Substitutions in a nanobody modelled against pilus assembly protein TadE

The target was pilus assembly protein TadE from Allocatelliglobosispora scoriae.

Target sequence: MMLLMFGLTSVVAVTRQLRCLDAARDVALAVARGEDPPTLPAGSSVRISRDGDQVVAVVSAAVSLPGGRLPELTVTARATAAVEVSDSGRGSST

Starting nanobody, numbered sequentially: QVQLQESGGGLVQAGGSLRLSCAASGNTSRTKLMGWYRQAPGKEREFVAAISSSGSTLYADSVKGRFTISRDNAKNTVYLQMNSLKPEDTAVYYCASNLFEYWGQGTQVTVSS

Co-folded model of the target and the binder:
């Protein structure tokens, strides 16, 4: 019984991390292209910034650990995407 | 080619509410993703909220549950309803199209304690 609950909790945690990574990637791409962003998972947070010609998206979500006495596990994923709308140098060659 | 006009800023007491508006004009084909950033004195500009033309929304953690972004596609206008305002929300709020390409002039929001 306890091993099954531990295994299910681990699967939930890994699934949450993968969803955060996918969300960060999708948000960064959508923002960089001016397209529709994805719906974020419930309880997740996002930070969006620009670093040079790149959009940086960081998505975080809390995962409650069994027992309730430990700090919540926070899963975080970061992704970047190049800003397409700031293209300045096409056809410049010698 | 997109012109963004913010309105609705002002002075409000902590716990109060404000509603910001941003009207887009010009070539609105580049307004599919619109949103708000803010910049407090001495701090970097930070993301607040965004909404797509299909209604998909994103919120920064610091404003989730207190701010609501909405959109009227017929008017090309985006709204930010700010509730339960805190002194930390004091900043110049900028409307943005495609989040980093077209910006408005900004509207001051000041939350007093």
């Amino acid at each position: 019984m306890m091993l099954l609950m531990f295994g299910l909790t681990s699967v939930v945690a890994v699934t949450r991390q993968l969803r955060c990574l996918d969300a960060a990637r999708d948000v960064a791409l959508a923002v960089a292209r001016g397209e529709d962003p994805p719906t974020l998972p419930a309880g997740s947070s996002v930070r969006i910034s620009r670093d040079g010609d790149q959009v940086v998206a960081v998505v975080s979500a809390a995962v409650s650990l069994p027992g309730g006495r430990l700090p919540e596990l926070t899963v975080t994923a970061r992704a970047t995407a190049a800003v397409e709308v700031s293209d300045s140098g096409r056809g410049s060659s010698t | 080619q997109v012109q963004l006009q913010e309105s609705g800023g002002g002075l409000v007491q902590a716990g109060g509410s404000l509603r910001l508006s941003c009207a887009a004009s010009g070539n609105t084909s580049r307004t599919k993703l619109m949103g708000w950033y803010r910049q407090a004195p001495g701090k970097e500009r930070e993301f607040v909220a965004a909404i797509s033309s299909s209604g998909s929304t994103l919120y920064a953690d610091s404003v989730k549950g207190r701010f609501t972004i909405s959109r009227d596609n017929a008017k090309n206008t985006v709204y930010l309803q700010m509730n339960s305002l805190k002194p930390e929300d004091t900043a110049v709020y900028y409307c943005a199209s495609n989040l980093f390409e077209y910006w408005g002039q900004g509207t001051q929001v000041t939350v007093s304690s």

All structures and binding effects described here were predicted by computation and are not experimental results.

Variant 1. N98D replaced the binder's CDR3 Asn98, which lay against target Gly34. Owing to this edit, the complex was predicted to weaken. The variant could not be placed reliably on the target. In this setting, a negative charge may have been unwelcome near a target loop carrying Glu35 and Asp36.

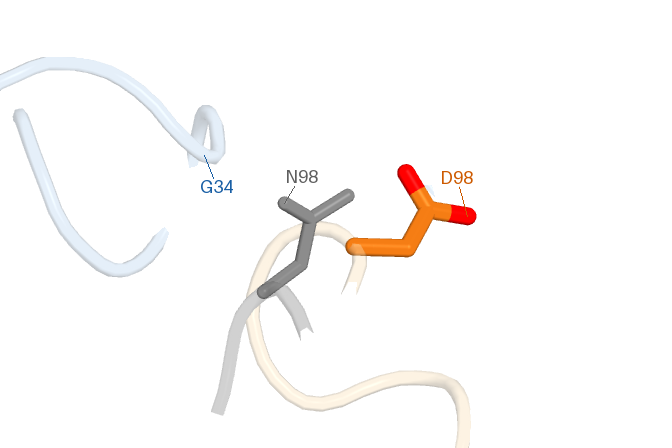
N98D near target Gly34, overlaid on the earlier pose, with the old side chain gray, the new one orange and target residues blue. The close-ups each come from a single predicted structure, whose polar contacts are dashed; the discussion ignores those that don't recur across predictions.

Variant 2. L33Y was combined with N98D. Leu33, in CDR1, had contacted target Val31 and Pro37, and Asn98 target Gly34. What the pair did to predicted binding was leave it about as it was. Tyr33 kept the leucine's partners, reached Gly34 and Glu35, and hydrogen-bonded to the Glu35 backbone, while Asp98 only grazed target Arg50. Binder Tyr37 gained a hydrogen bond to the target's Ile48 backbone, although CDR3 lost contacts. Comparison with variant 1 suggested that the tyrosine offset the cost of Asp98.

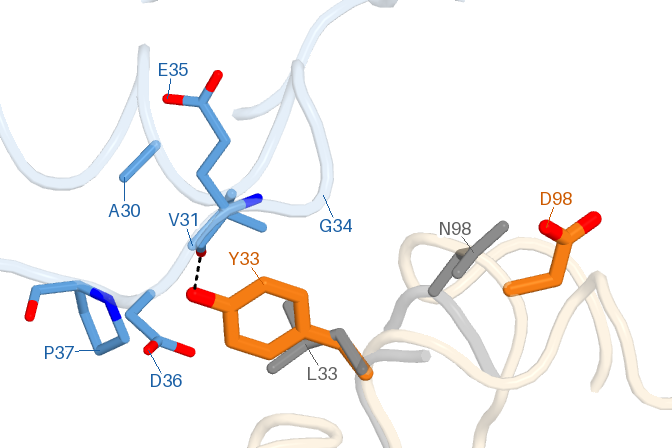
L33Y and N98D with target Val31 and the Gly34 to Pro37 loop.

Variant 3. L33R and N98L replaced the residues facing target Val31 and Pro37, and target Gly34, respectively. Against the running best, the predicted advantage lay heavily with the running best. No dependable binding arrangement emerged. Arginine may have suited the nonpolar valine and proline poorly, but its effect could not be separated from that of Leu98.

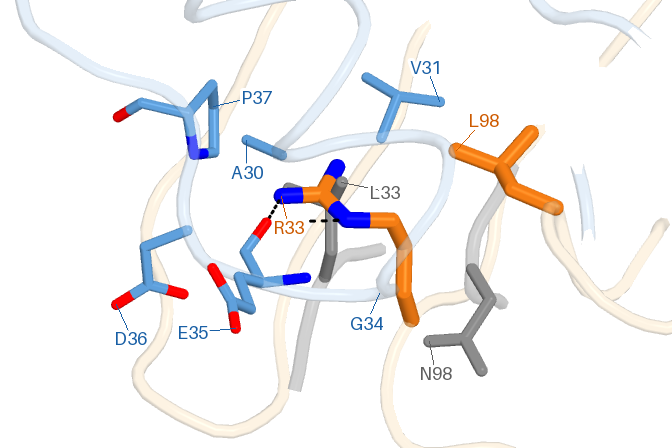
L33R and N98L with target Val31, Gly34 and Pro37.

Variant 4. L33Y, at the residue touching target Val31 and Pro37, was paired with E101L, at a CDR3 residue without a steady contact. The computed effect was roughly neutral for binding. The binder shifted, Tyr33 again bonded to the target's Glu35 backbone, and Leu101 rested against target Arg50. Binder Phe100 lost target Val31 and Val55, and binder Leu58 lost target Leu40, so gains and losses may have cancelled.

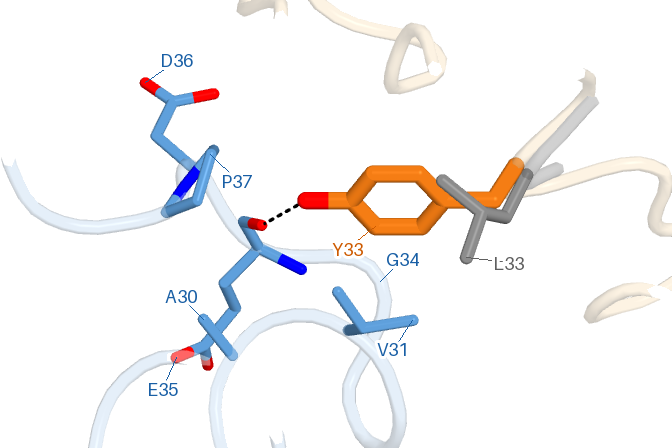
L33Y with target Val31, Gly34 and Glu35.

Variant 5. Y59T changed a CDR2 residue that only brushed target Val46, and F100S removed a CDR3 ring touching target Val31, Ile48, Ser49, Arg50 and Val55. The modelled variant was thought to leave the binder less able to bind. Its position on the target was uncertain. Loss of the ring's broad nonpolar surface seemed the likelier cause, although neither edit was tested alone.

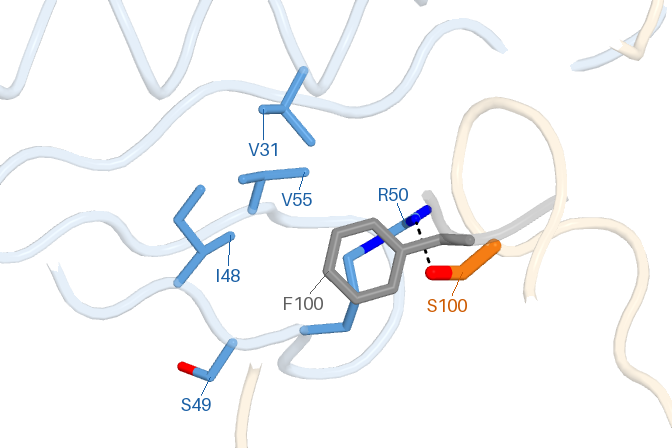
F100S with target Val31, Ile48, Ser49, Arg50 and Val55.

Variant 6. R30V altered a CDR1 residue in marginal contact with target Val85, and N98G removed the side chain beside target Gly34. Owing to these edits, the modelled complex weakened. No trustworthy placement was obtained. Glycine might have loosened CDR3, but the small contacts at stake did not clearly explain the result.

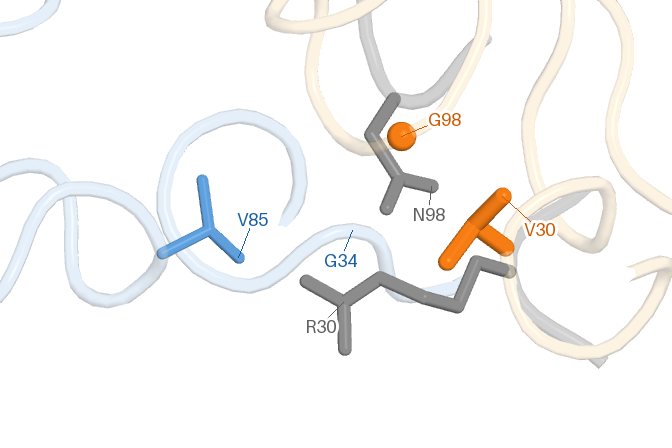
N98G and R30V with target Gly34 and Val85, overlaid on the earlier pose.

Variant 7. L33I changed the branching of the side chain against target Val31 and Pro37, and F100R replaced the ring between the target's Val31 helix and Ile48 strand. What these edits did to predicted binding was weaken it greatly. The complex could not be modelled with confidence. A positive charge among nonpolar residues and beside target Arg50 was a plausible liability, though Ile33 may have contributed.

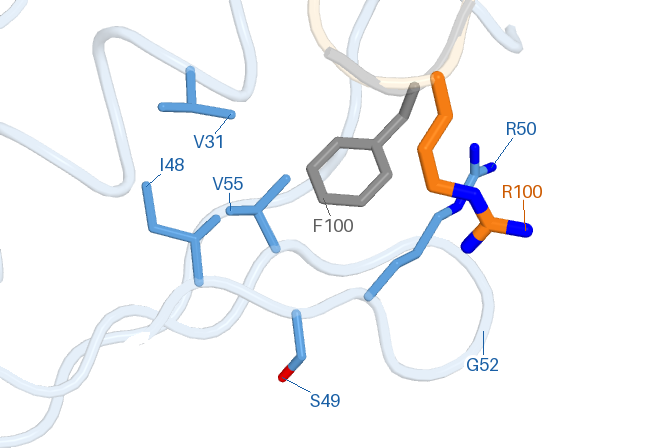
F100R with target Val31, Ile48, Arg50 and Val55, overlaid on the earlier pose.

Variant 8. L58Q replaced a CDR2 leucine touching target Pro37, Leu40 and Val46, and F100L replaced the ring against target Val31, Ile48 and their neighbours. In predicted binding, the running best held a large advantage over the variant. No reliable pose resulted. One nonpolar contact residue had become polar and another smaller, and either change could have been responsible.

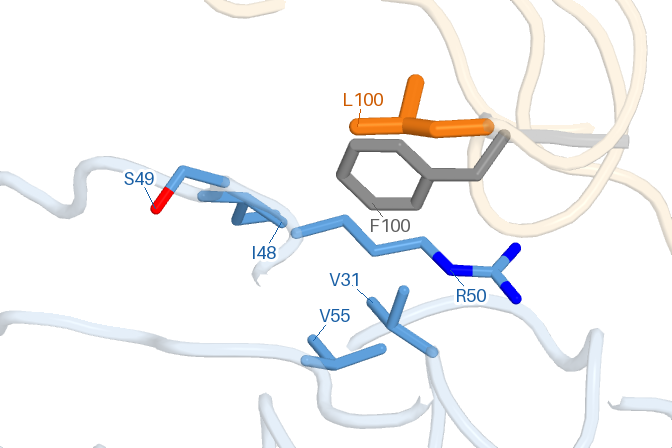
F100L with target Val31, Ile48, Ser49, Arg50 and Val55.

Variant 9. S52P removed a CDR2 hydroxyl hydrogen-bonded to target Asp36, and L58M replaced the leucine against target Pro37, Leu40 and Val46. The predicted effect was about neutral for binding. In a shifted pose, Pro52 touched Asp36 and Pro37 without the hydrogen bond, while Met58 kept the leucine's partners and added target Ile48. Binder Glu101 gained a salt bridge to target Arg50, but Phe100 lost contacts. Flexible, nonpolar methionine appeared to be an acceptable stand-in for leucine.

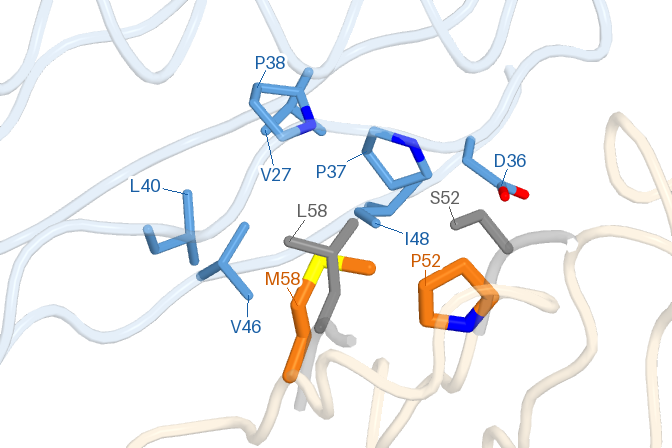
L58M and S52P with target Asp36, Pro37, Leu40, Val46 and Ile48.

Variant 10. L33Y, at the residue facing target Val31 and Pro37, was combined with L99T, at a CDR3 residue also touching Val31. The variant was predicted to leave the binder better able to bind, and it became the running best. Tyr33 contacted Val31, Gly34 and Glu35 and bonded to the Glu35 backbone. Thr99 retained Val31, and its backbone hydrogen-bonded to target Arg50. As in the earlier Tyr33 variants, binder Lys32 met target Gly34, Phe47 met target Arg47, and Tyr37 bonded to the target's Ile48 backbone. Phe100 gave up target Ser49 and Val55. Because L33Y had only tied in other pairings, the smaller residue at 99 may have helped the binder settle into this arrangement.

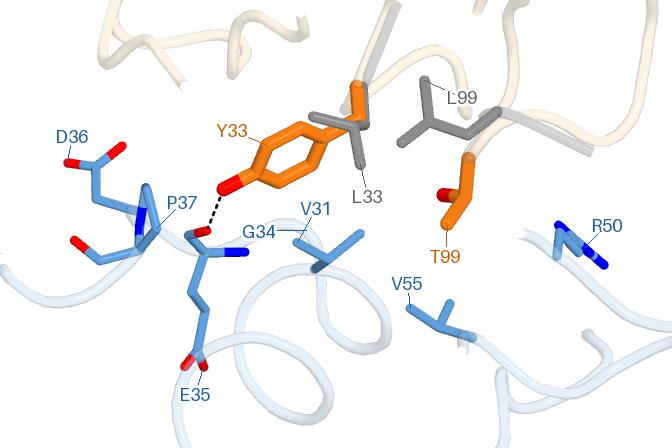
L33Y and L99T with target Val31, Gly34, Glu35 and Arg50.

Variant 11. L58W, made on the design carrying L33Y and L99T, enlarged the residue against target Pro37, Val46 and Ile48. Owing to this edit, the complex was predicted to weaken sharply. The binder no longer had a well-defined placement. The rigid indole was probably too bulky for a site that had accepted leucine and methionine.

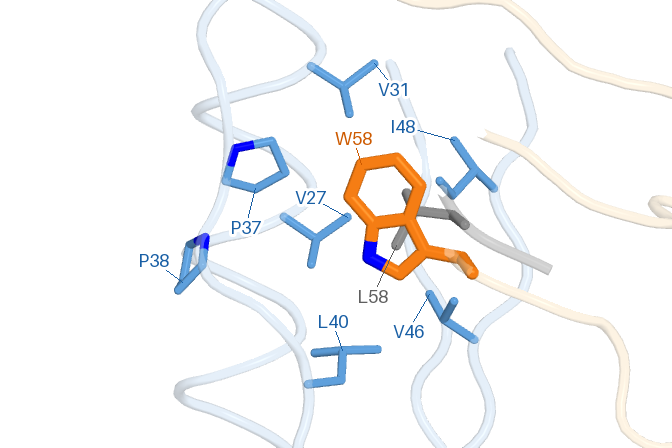
L58W with target Pro37, Val46 and Ile48.

Variant 12. S56G removed a CDR2 side chain that hydrogen-bonded to target Asp36 and touched Asp36 and Pro37. What it did to computed binding was strengthen it, and the edit was carried forward. Gly56 bonded to Asp36 through its backbone instead. Glycine's conformational freedom may have let the loop meet the aspartate with less strain.

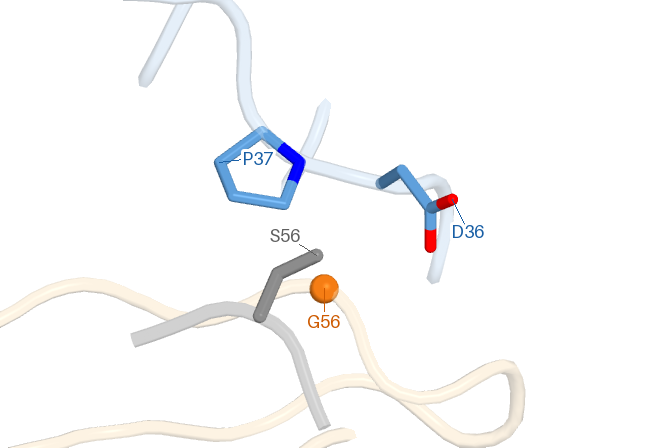
S56G with target Asp36 and Pro37.

Variant 13. T28I changed a CDR1 residue with no steady contact, and F100L replaced the ring now resting on target Ile48. The modelled comparison strongly favored the running best over the variant. Ile28 remained away from the target, and Leu100 touched Ser49 and Arg50 rather than Ile48. Some contacts appeared elsewhere, but the backbone bonds from binder Gly56 to target Asp36 and from binder Asn98 to target Arg50 disappeared. Leucine probably seated CDR3 less well than the flat ring, although an effect of Ile28 was not excluded.

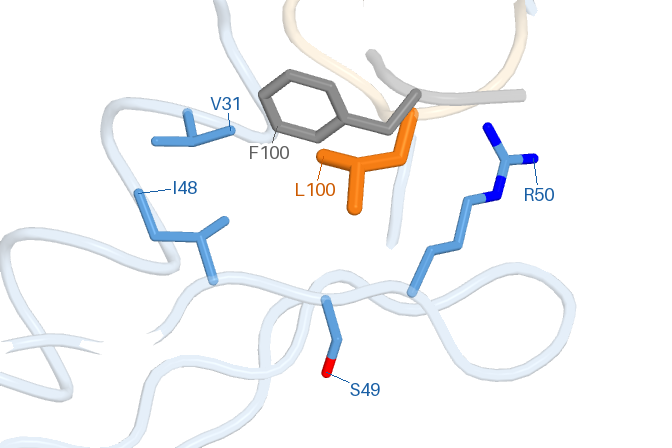
F100L with target Val31, Ile48, Ser49 and Arg50.

Variant 14. S54N replaced a CDR2 serine hydrogen-bonded to target Asp36, and T99Q lengthened the residue that touched target Val31 and bonded through its backbone to target Arg50. The predicted effect was unfavorable for binding. Gln99 kept those interactions, reached target Val83 and bonded to the backbone of target Val31 and Ala32. However, Asn54 only touched Asp36, and Gly56 also lost its bond there. The losses at Asp36 may have outweighed the glutamine's gains.

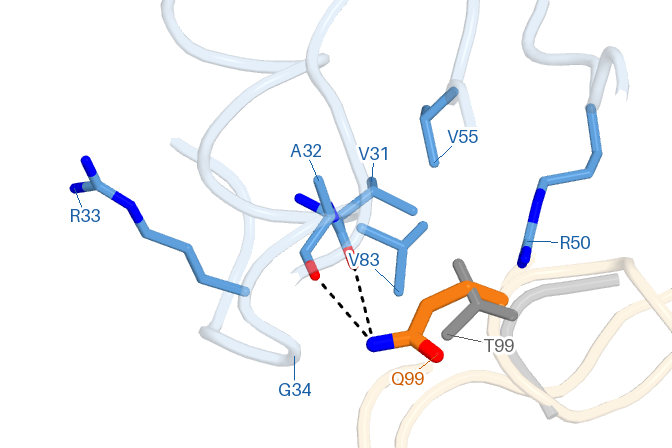
T99Q with target Val31, Ala32, Arg50 and Val83.

Variant 15. T31N changed a CDR1 residue without a steady contact, and E101A removed a glutamate that formed a salt bridge with target Arg50. The variant was expected to leave the binder better able to bind, and both edits were kept. Asn31 made no steady contact either, and Ala101 scarcely reached Arg50. The contacts did not explain the gain, but the salt bridge appeared dispensable.

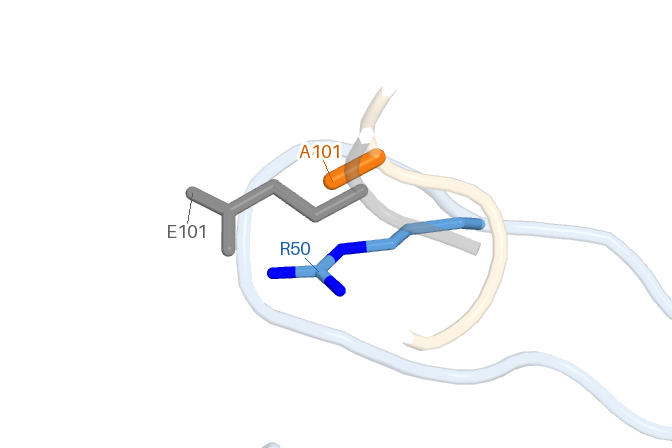
E101A with target Arg50.

Variant 16. R30K altered the arginine now lying against target Val85 and Ser88, and Y33S removed the ring that met target Val31, Gly34 and Glu35. Owing to these edits, the computed complex weakened greatly. No credible placement remained. Serine was probably too short to cover that surface or reach the Glu35 backbone, though the milder change at 30 may also have mattered.

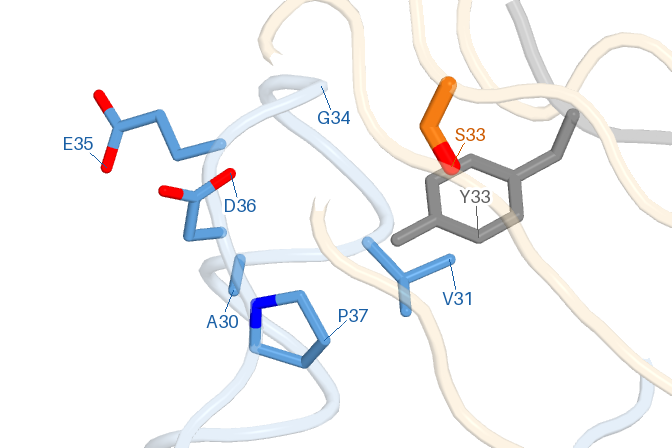
Y33S with target Val31, Gly34 and Glu35.

Variant 17. F100Y added a hydroxyl to the ring against target Ile48. What this did to predicted binding was weaken it markedly. Tyr100 kept Ile48 and also touched target Val31 and Arg50, and binder Leu58 regained target Leu40. These added contacts did not account for the decline. One possibility was that the hydroxyl entered largely nonpolar surroundings without finding a hydrogen-bond partner.

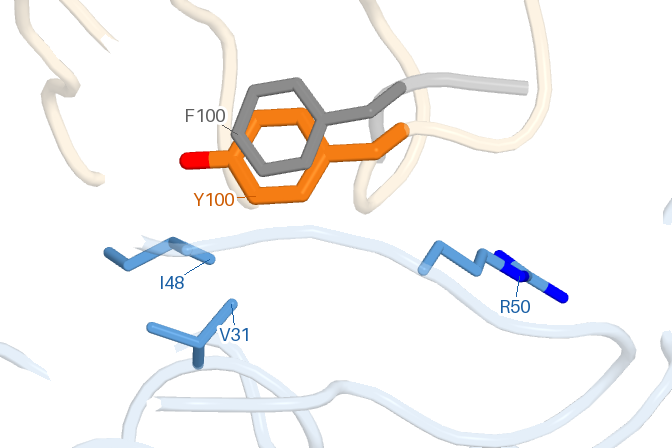
F100Y with target Val31, Ile48 and Arg50.

Variant 18. R30N shortened the residue against target Val85 and Ser88, and Y33R replaced the tyrosine touching target Val31 and bonded to the Glu35 backbone. Predicted binding gave the running best a wide advantage. The variant's pose was unreliable. As in variant 3, arginine at binder position 33 seemed a poor match despite the nearby acidic residues, although it was again accompanied by another edit.

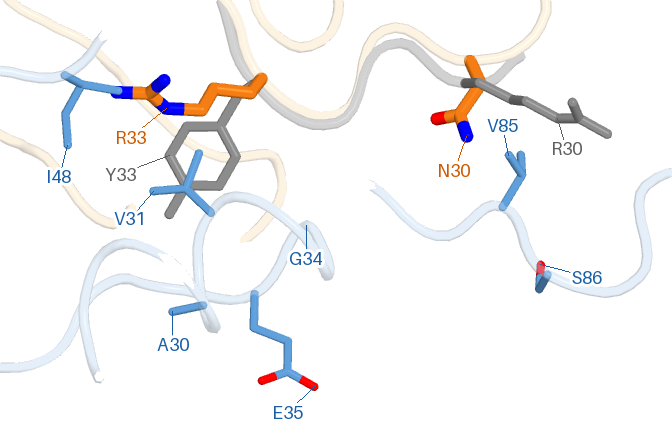
Y33R and R30N with target Val31, Gly34, Glu35 and Val85, overlaid on the earlier pose.

Variant 19. L58W replaced the leucine against target Pro37 and Ile48, and N98D changed a residue whose backbone bonded to target Arg50. The computed effect was strongly unfavorable for binding. The model found no convincing arrangement. Each edit had been detrimental alone in an earlier design, and crowding by tryptophan could have been sufficient.

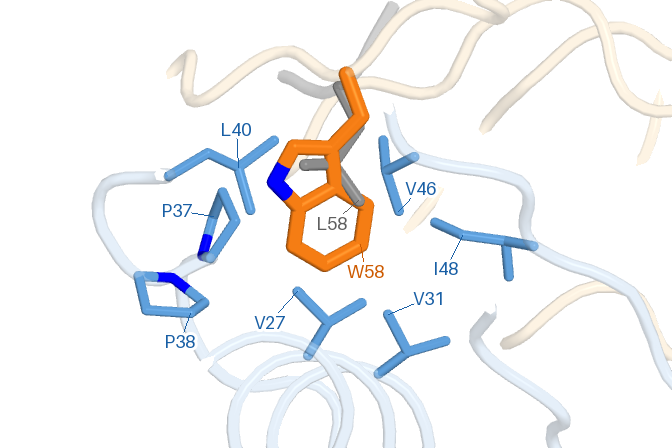
L58W with target Pro37, Val46 and Ile48.

The best design overall was variant 15, carrying T31N, L33Y, S56G, L99T and E101A. It was predicted to bind far better than the starting nanobody, with moderate confidence in the modelled interface.

Final sequence: QVQLQESGGGLVQAGGSLRLSCAASGNTSRNKYMGWYRQAPGKEREFVAAISSSGGTLYADSVKGRFTISRDNAKNTVYLQMNSLKPEDTAVYYCASNTFAYWGQGTQVTVSS

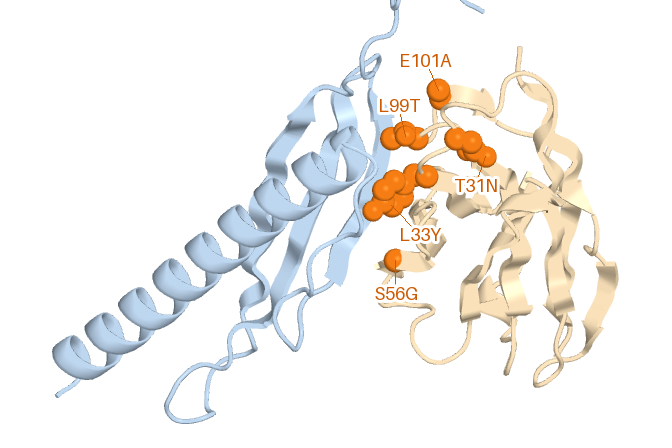
The final complex, with the target pale blue, the binder pale orange and side chains that differ from the start as orange spheres.

The predictions favored a binder that combined nonpolar contact on target Val31, Pro37 and Ile48 with hydrogen bonds to the neighbouring loop and strand. Tyrosine at binder position 33 covered Val31 and bonded to the Glu35 backbone, and threonine at 99 accompanied it well. Position 100 favored phenylalanine against Ile48, and position 58 a medium-sized nonpolar residue, leucine or possibly methionine. Near target Asp36, the favored CDR2 kept its serines at 52 and 54 and had glycine at 56. Target Arg50 was held by the backbone of Asn98 and Thr99, with no apparent need for an acid at 101. Framework Tyr37, Phe47 and Asp61 lined the target strand from Ser45 to Ile48, and binder Arg30 reached target Val85 and Ser88.

The clearest changes to avoid, each disfavored on its own in the predictions, were tryptophan at 58, tyrosine at 100 and, at least alongside Leu33, aspartate at 98. Serine, arginine or leucine at 100 and serine or arginine at 33 also fared poorly, but were tested only with other edits. Additional contacts did not by themselves mean stronger predicted binding.